# A two-helix minibinder against a Bacillus DUF5082 protein

The starting design was a 63-residue hairpin of two helices, lying along the helices of its target, a DUF5082 domain-containing protein from Bacillus. Nothing was tested at the bench: all structures and effects on binding are model predictions.

Target: MIDDGIALERKIKRKIYQEDIHSLQLYVKDVNAAIDELRQESSSILKAHQTYINGWRGQAREMYDALLDDLDRAESRVYDKLRTIKEQADEEIERLQLKAEELI

Starting design: MSKTKKAIKEVYILLKSLEEEVDELQESYDKSSVKKVVKKYRKVVDKAIEILKILKEEEEEEE

Structure prediction before any mutation:
Amino acid sequence: MIDDGIALERKIKRKIYQEDIHSLQLYVKDVNAAIDELRQESSSILKAHQTYINGWRGQAREMYDALLDDLDRAESRVYDKLRTIKEQADEEIERLQLKAEELI
Amino acid sequence: MSKTKKAIKEVYILLKSLEEEVDELQESYDKSSVKKVVKKYRKVVDKAIEILKILKEEEEEEE
């Protein structure tokens, strides 16, 4: 009776860990999709830049070049944050997997 | 104030909003925050492309 209660409690805890793992895996999938979308948008501005900027000179060009530098820095920060969050989620998944294995 | 200068100012407003949303990304694993960041970045890119079109049109009108 007492052993049956302990076995049930372990099974319930293991199932909760597995559900948390699945939720985090779905989150990581969404973060990966966001990273891909970011790269697609960055590619779009690069292509537009190459199409329109060739042969263009003057003060307006210099203002746009400065804006592009600021956009590149903003993109890098977004990439870094998304990758950091993904790495933290992956580490939490691994931690939960080890905890679930302890309860088998 | 030219169309170009106004458009560039609007991009910097969007960049500030994007930076705030990025700062709000947290270890809560919140899917909506991730989607908001991407949506705001797309707006920044779209406005930057609009600036290129404006500048190209102004160049073509100068003969």

The binder's first helix followed the target from M63 to K81, its connecting loop reached target L24 and Y27, and its second helix ran back along the target from D30 to W56. Each variant was made from the best design so far, the parent sequence. All mutations below are in the binder.

## The second helix and its neighbours

The first variant combined V22P and I49K. Binder V22 had rested on target K81, and I49 on target S44, I45 and A48. Predicted affinity fell. Proline kept its contact, while lysine hydrogen-bonded to target S44 but left the two nonpolar residues. Lost packing or a proline-strained helix could be responsible.

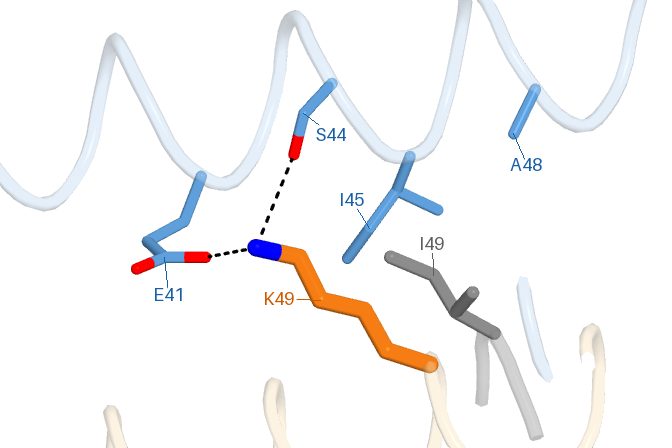
I49K beside target E41, S44, I45 and A48, with the old side chain gray, the new one orange and the target's residues blue. In every panel, a dashed line is a polar contact in that particular model; the description keeps to bonds found in a majority of the models.

Next came Y41A with I49L. The tyrosine had lain against target L38, E41 and E75 and hydrogen-bonded to target S42; I49 covered the patch around target I45. This pair was inferior by the score. Alanine only grazed target L38 and leucine held only target I45, so both sites probably became underfilled.

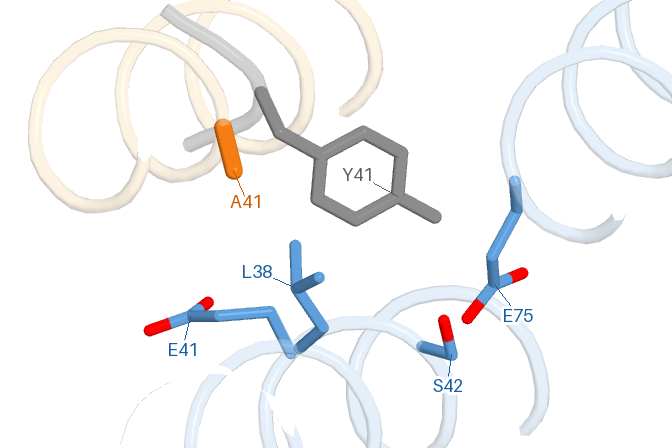
Y41A with target L38, E41, S42 and E75.

I8A, Y12F, A48V and I49F were made together. Binder I8 had touched target M63, Y12 target L67 and D70, and both A48 and I49 target I45. The variant was less likely to bind, by the model. F49 retained the isoleucine's partners and V48 brushed target L71, but positions 8 and 12 lost steady contact, suggesting that the first helix had loosened.

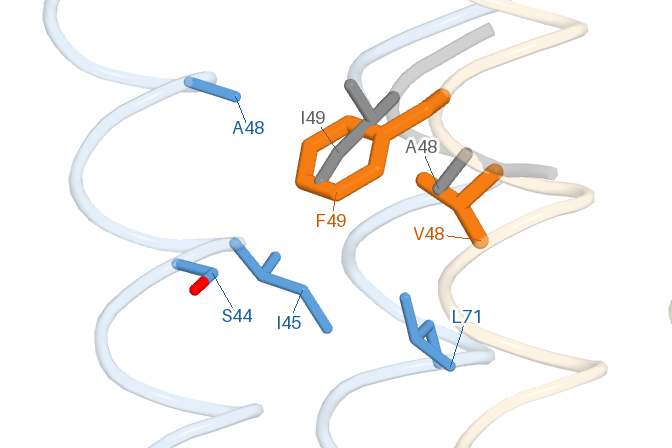
I49F and A48V with target S44, I45, A48 and L71.

V34W and V45L enlarged valines that had met target Y27 and V31, and target E41, respectively. Predicted affinity dropped. Tryptophan hydrogen-bonded to target Y27 and reached as far as target L82, while leucine shifted to target I45. Contacts disappeared at binder positions 31, 41 and 49, so the extra bulk may have unseated the helix.

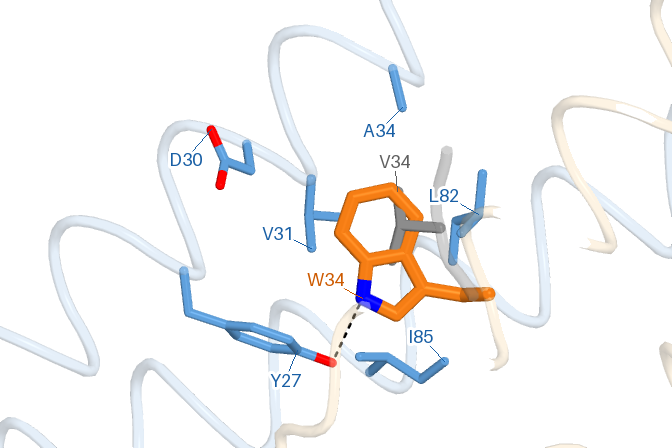
V34W with target Y27, D30, V31, A34, L82 and I85.

L25F and V37A followed, at a leucine lying on target K81 and I85 and a valine on target V78. The score judged the result inferior. Phenylalanine found the same partners as leucine, whereas alanine no longer reached target V78, a plausible source of the loss.

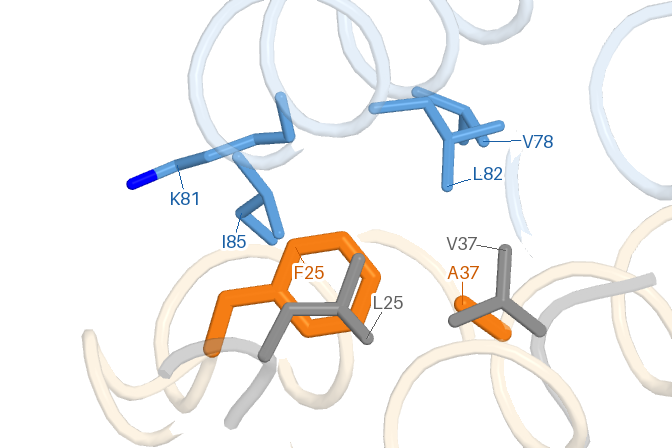
L25F and V37A with target V78, K81, L82 and I85.

E19A and A48R replaced a glutamate skimming target R77 and an alanine against target I45. Predicted affinity was essentially unchanged. A19 had no steady partner, but arginine lay along target I45 and L71 and hydrogen-bonded to target Y64. Position 48 apparently had room for a long, flexible side chain.

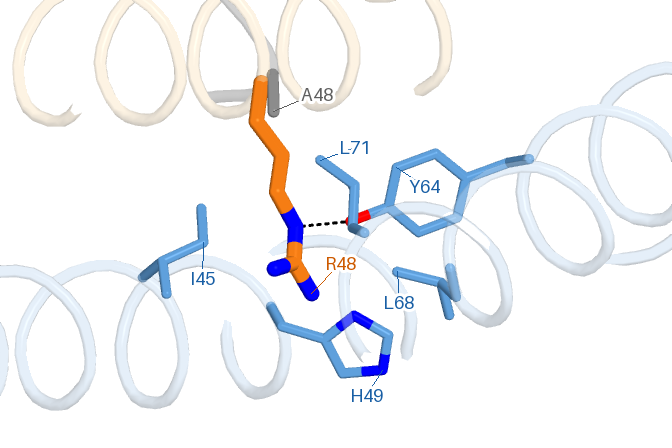
A48R with target I45, H49, Y64, L68 and L71.

E27Y changed a loop residue with no steady target contact, and Y41H the tyrosine among target L38, E41, S42 and E75. Predicted affinity rose, and this became the parent sequence. The new loop tyrosine also lacked a partner, while histidine kept target L38 and hydrogen-bonded to target E41 and E75. A compact polar ring probably suits this acidic site, although the two mutations were not separated.

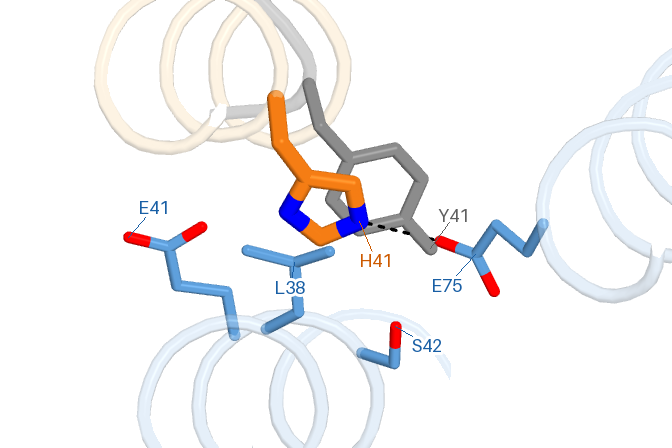
Y41H with target L38, E41, S42 and E75.

## The first helix and the ends of the chain

V22A shortened a valine now touching target V78 and K81, and E63Q altered the last residue, which had no steady contact. The model found this variant more likely to bind, and both mutations were kept. Alanine retained target V78, Q63 stayed free, and binder E19 and L25 picked up target A74 and L82. Alanine may have stabilized the helix or let it settle closer.

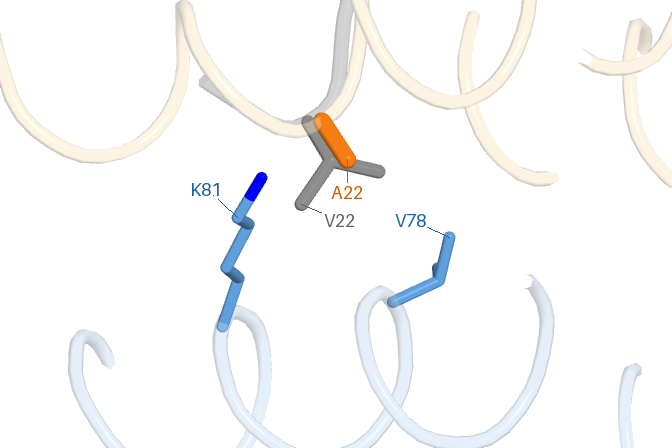
V22A with target V78 and K81.

Then came I8F, Y12G, L15I and E59W. Binder I8, Y12 and L15 had covered target M63, L67, D70 and L71, while E59 grazed target G55 and W56. The combination was inferior by the score. F8, I15 and W59 each made fuller contact, but G12 made none. Glycine both removes packing and destabilizes helices, making it a reasonable suspect.

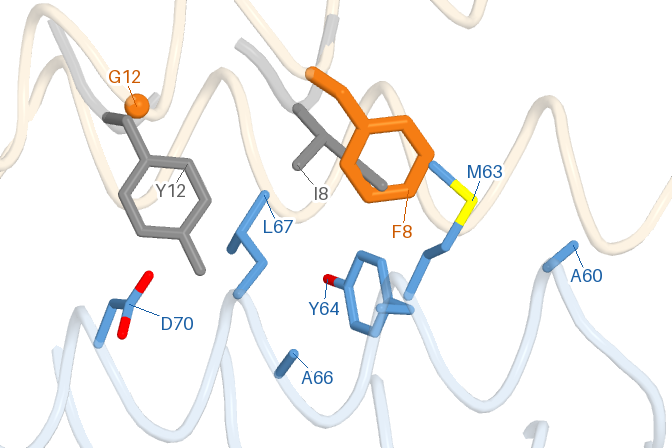
I8F and Y12G with target A60, M63, Y64, A66, L67 and D70.

Another variant carried L15Y, I49F, L52R and E59V. Binder L15 had touched target L71, I49 the target I45 patch, and E59 the edge of target W56; L52 nestled among target A48, H49, Y52, W56 and Y64. Predicted affinity fell sharply. Y15 spread from target L67 to A74 and positions 49 and 59 changed little in their contacts, but R52 kept only target A48 and Y64. A charge in this aromatic pocket was probably costly.

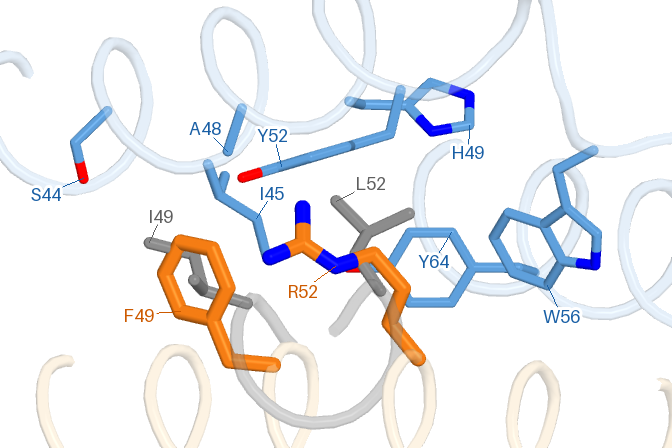
L52R and I49F with target S44, I45, A48, H49, Y52, W56 and Y64.

## The loop and the flanking helices

Y29G, K31E, A48V and L55A came as a set. Binder Y29 had sat among target L24, Y27, I85, Q88 and A89, and K31 formed a salt bridge with target D30. The binder's A48 backbone hydrogen-bonded to target Y64, and its L55 touched target W56. The variant was superior by the score and became the parent sequence.

G29 kept little contact, and E31 lay close to the like charge of target D30, so neither explains the gain directly. However, V48 packed against target I45 and Y64, A55 kept target W56, and binder T4 and K5 engaged target W56 and Q59. Binder Y27 now occupied much of the site vacated by Y29, perhaps because glycine let the loop rearrange. No single mutation can take the credit.

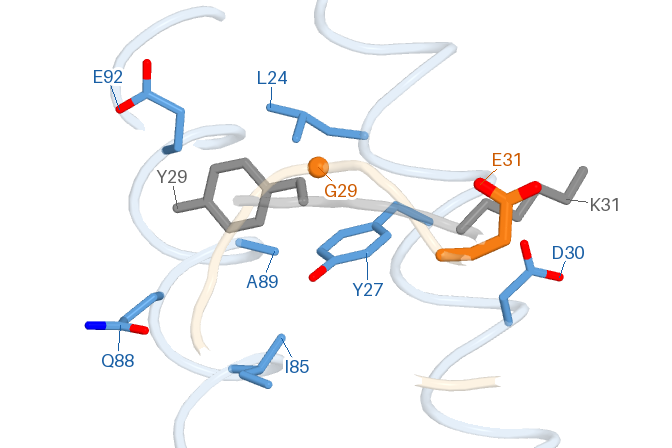
Y29G and K31E with target L24, Y27, D30, I85, Q88, A89 and E92.

Y27E was paired with I49F. The loop tyrosine had been lying on target L24, Y27, Q88 and A89, and I49 on target S44, I45 and A48. Binding became less likely, by the model. Phenylalanine preserved the contacts at 49, but glutamate made no steady ones, suggesting that the loop had lost its aromatic anchor.

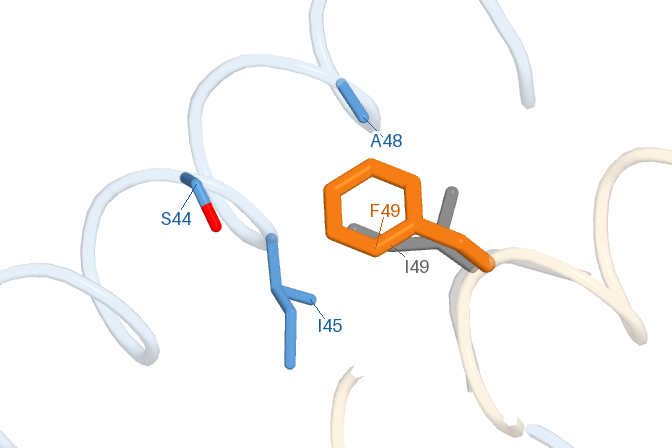
I49F with target S44, I45 and A48.

Y12R, L15V, E31L and R42Y were tried next. Binder Y12 had contacted target L67 and D70, L15 target D70, L71 and A74, E31 target Y27 and D30, and R42 target E37 and E41. The score was about level. R12 formed a salt bridge with target D70 and L31 removed a repulsion, while V15 lost target A74 and Y42 the salt bridge to target E37. These effects may have cancelled.

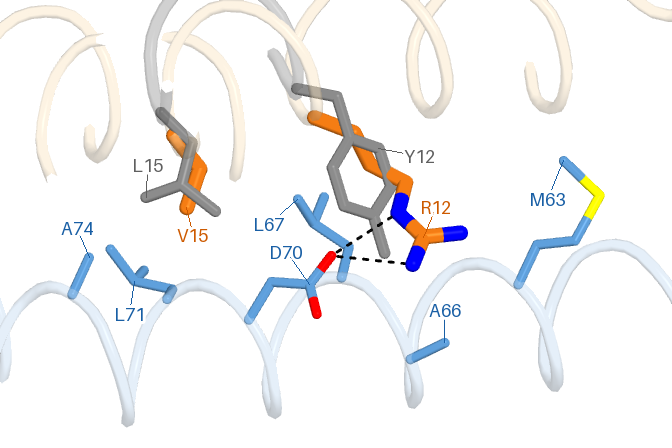
Y12R and L15V with target M63, A66, L67, D70, L71 and A74.

E19I, I49A, K53E and K56I replaced a glutamate salt-bridged to target R77, the isoleucine over target I45, and lysines resting on target Y52. There was a large fall in predicted affinity. I19 touched only target A74 and I56 kept target Y52, while A49 and E53 lost steady contact. Stripping packing from this end of the second helix probably contributed.

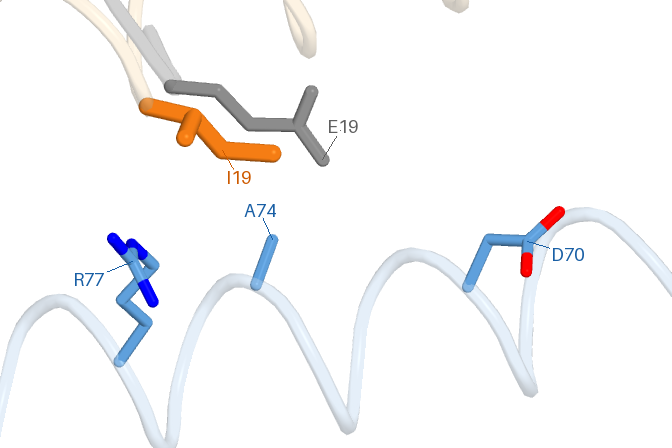
E19I with target D70, A74 and R77.

Y12W, Y27W, V48F and L52R put larger residues at four sites: against target L67 and D70, beside target L24, between target I45 and Y64, and in the aromatic pocket, respectively. The result was inferior by the score. Each new ring reached more of the target, but R52 held only target Y52. Either the disrupted pocket or crowding could have outweighed the added surface.

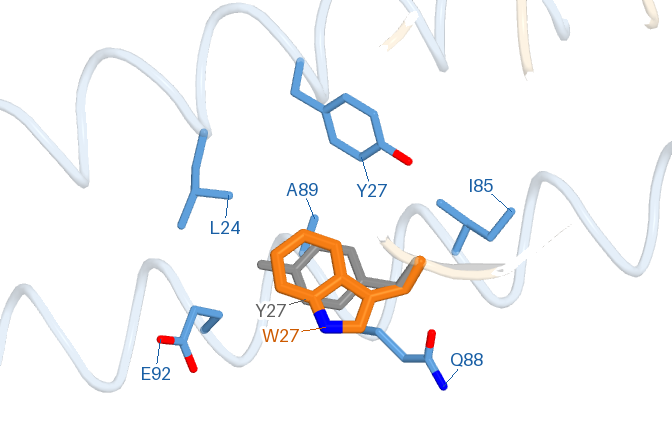
Y27W with target L24, Y27, I85, Q88, A89 and E92.

## The interface edges and the aromatic pocket

Y12M and V48T changed the tyrosine hydrogen-bonded to target D70 and the L67 backbone, and the valine between target I45 and Y64. Predicted affinity held steady. Methionine kept target L67 without those hydrogen bonds, and threonine, shaped much like valine, kept both neighbours. Packing seemed to matter more than polarity here.

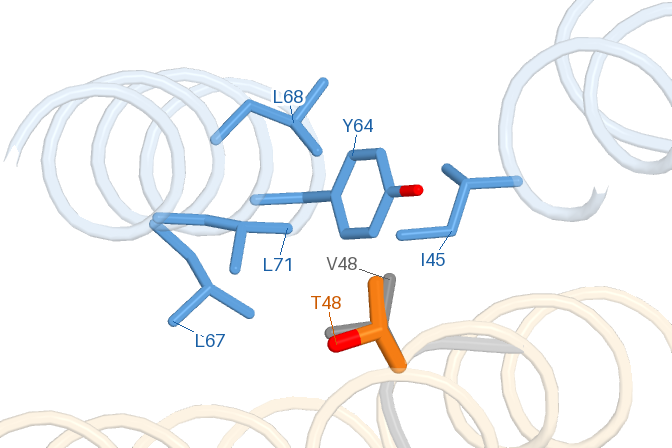
V48T with target I45, Y64, L67, L68 and L71.

Y12F removed that tyrosine's hydroxyl, and D23P replaced an aspartate salt-bridged to target R77. The variant was about as likely to bind as the parent sequence, by the model. F12 lay on target A66 and L67, and P23 brushed target K81. The polar contacts appeared dispensable, and proline was perhaps tolerated because the helix ends nearby.

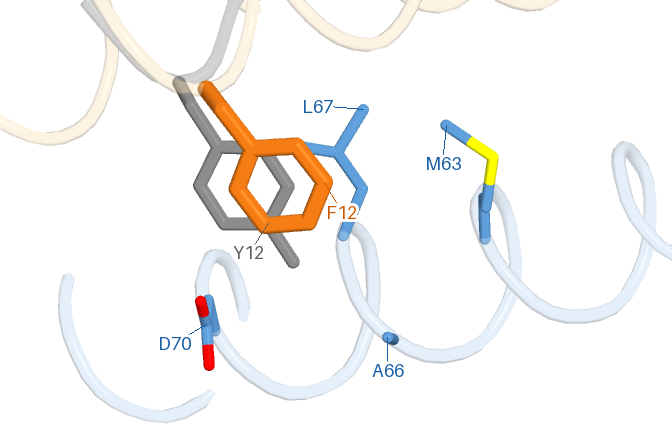
Y12F with target M63, A66, L67 and D70.

E19N and Q26S altered the glutamate against target A74 and R77 and a glutamine skimming target Y27 and I85. The score hardly moved. Both replacements touched those partners only lightly, again suggesting that salt bridges to target R77 added little.

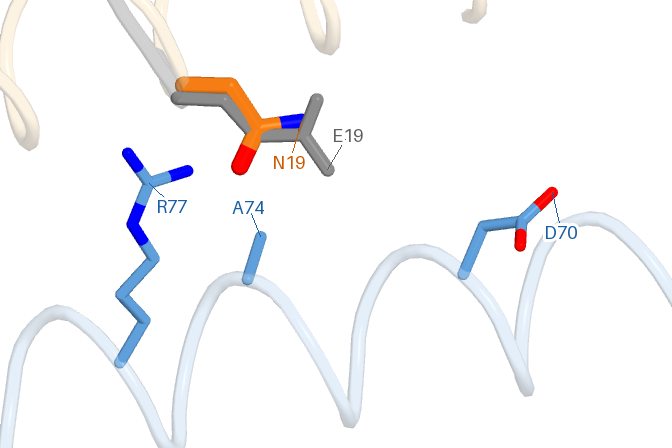
E19N with target D70, A74 and R77.

V45A and L52Q changed a valine on target E41 and I45 and the leucine in the aromatic pocket. Predicted affinity declined. Alanine kept only target I45. Glutamine hydrogen-bonded to target Y64 and the backbone of target I45 and H49, but lost target W56. Those bonds may not have repaid the cost of burying an amide, though the smaller residue at 45 could also have mattered.

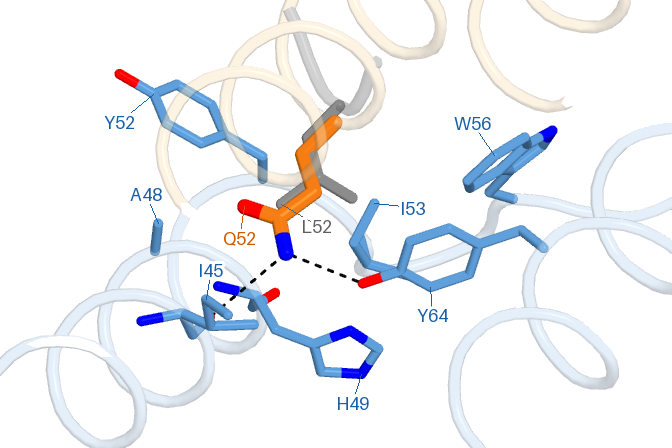
L52Q with target I45, A48, H49, Y52, I53, W56 and Y64.

## What this target wants

The best design carried V22A, E27Y, Y29G, K31E, Y41H, A48V, L55A and E63Q. It was far superior to the start by the score, and its interface was predicted with confidence.

Final design: MSKTKKAIKEVYILLKSLEEEADELQYSGDESSVKKVVKKHRKVVDKVIEILKIAKEEEEEEQ

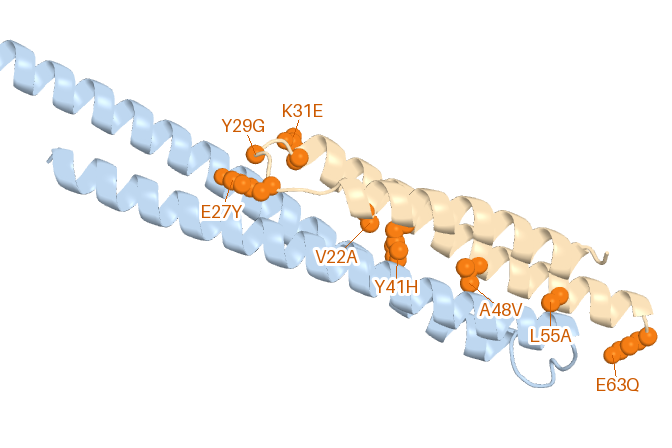
The final complex, with the target pale blue, the binder pale orange and side chains that differ from the start as orange spheres.

The predictions favor medium-sized nonpolar residues along both helices: binder I8 and L15 over target M63, L67 and L71, valines at 34, 37 and 45, and I49 and L52 at the patch running from target I45 to Y64. Every variant that changed 49 or 52 was predicted to be worse, though each carried other mutations too. They also favor histidine at 41 near target E41 and E75, alanine at 22, and a loop tyrosine beside target L24 and Y27.

Binder position 12 accepted several sizeable side chains that reached target L67, position 48 tolerated varied chemistry, and the salt bridges to target R77 looked optional. The predictions argue against charged or polar residues at 52, against shrinking 8, 12, 37, 41 or 49 to alanine or glycine, and against adding bulk merely to touch more of the target.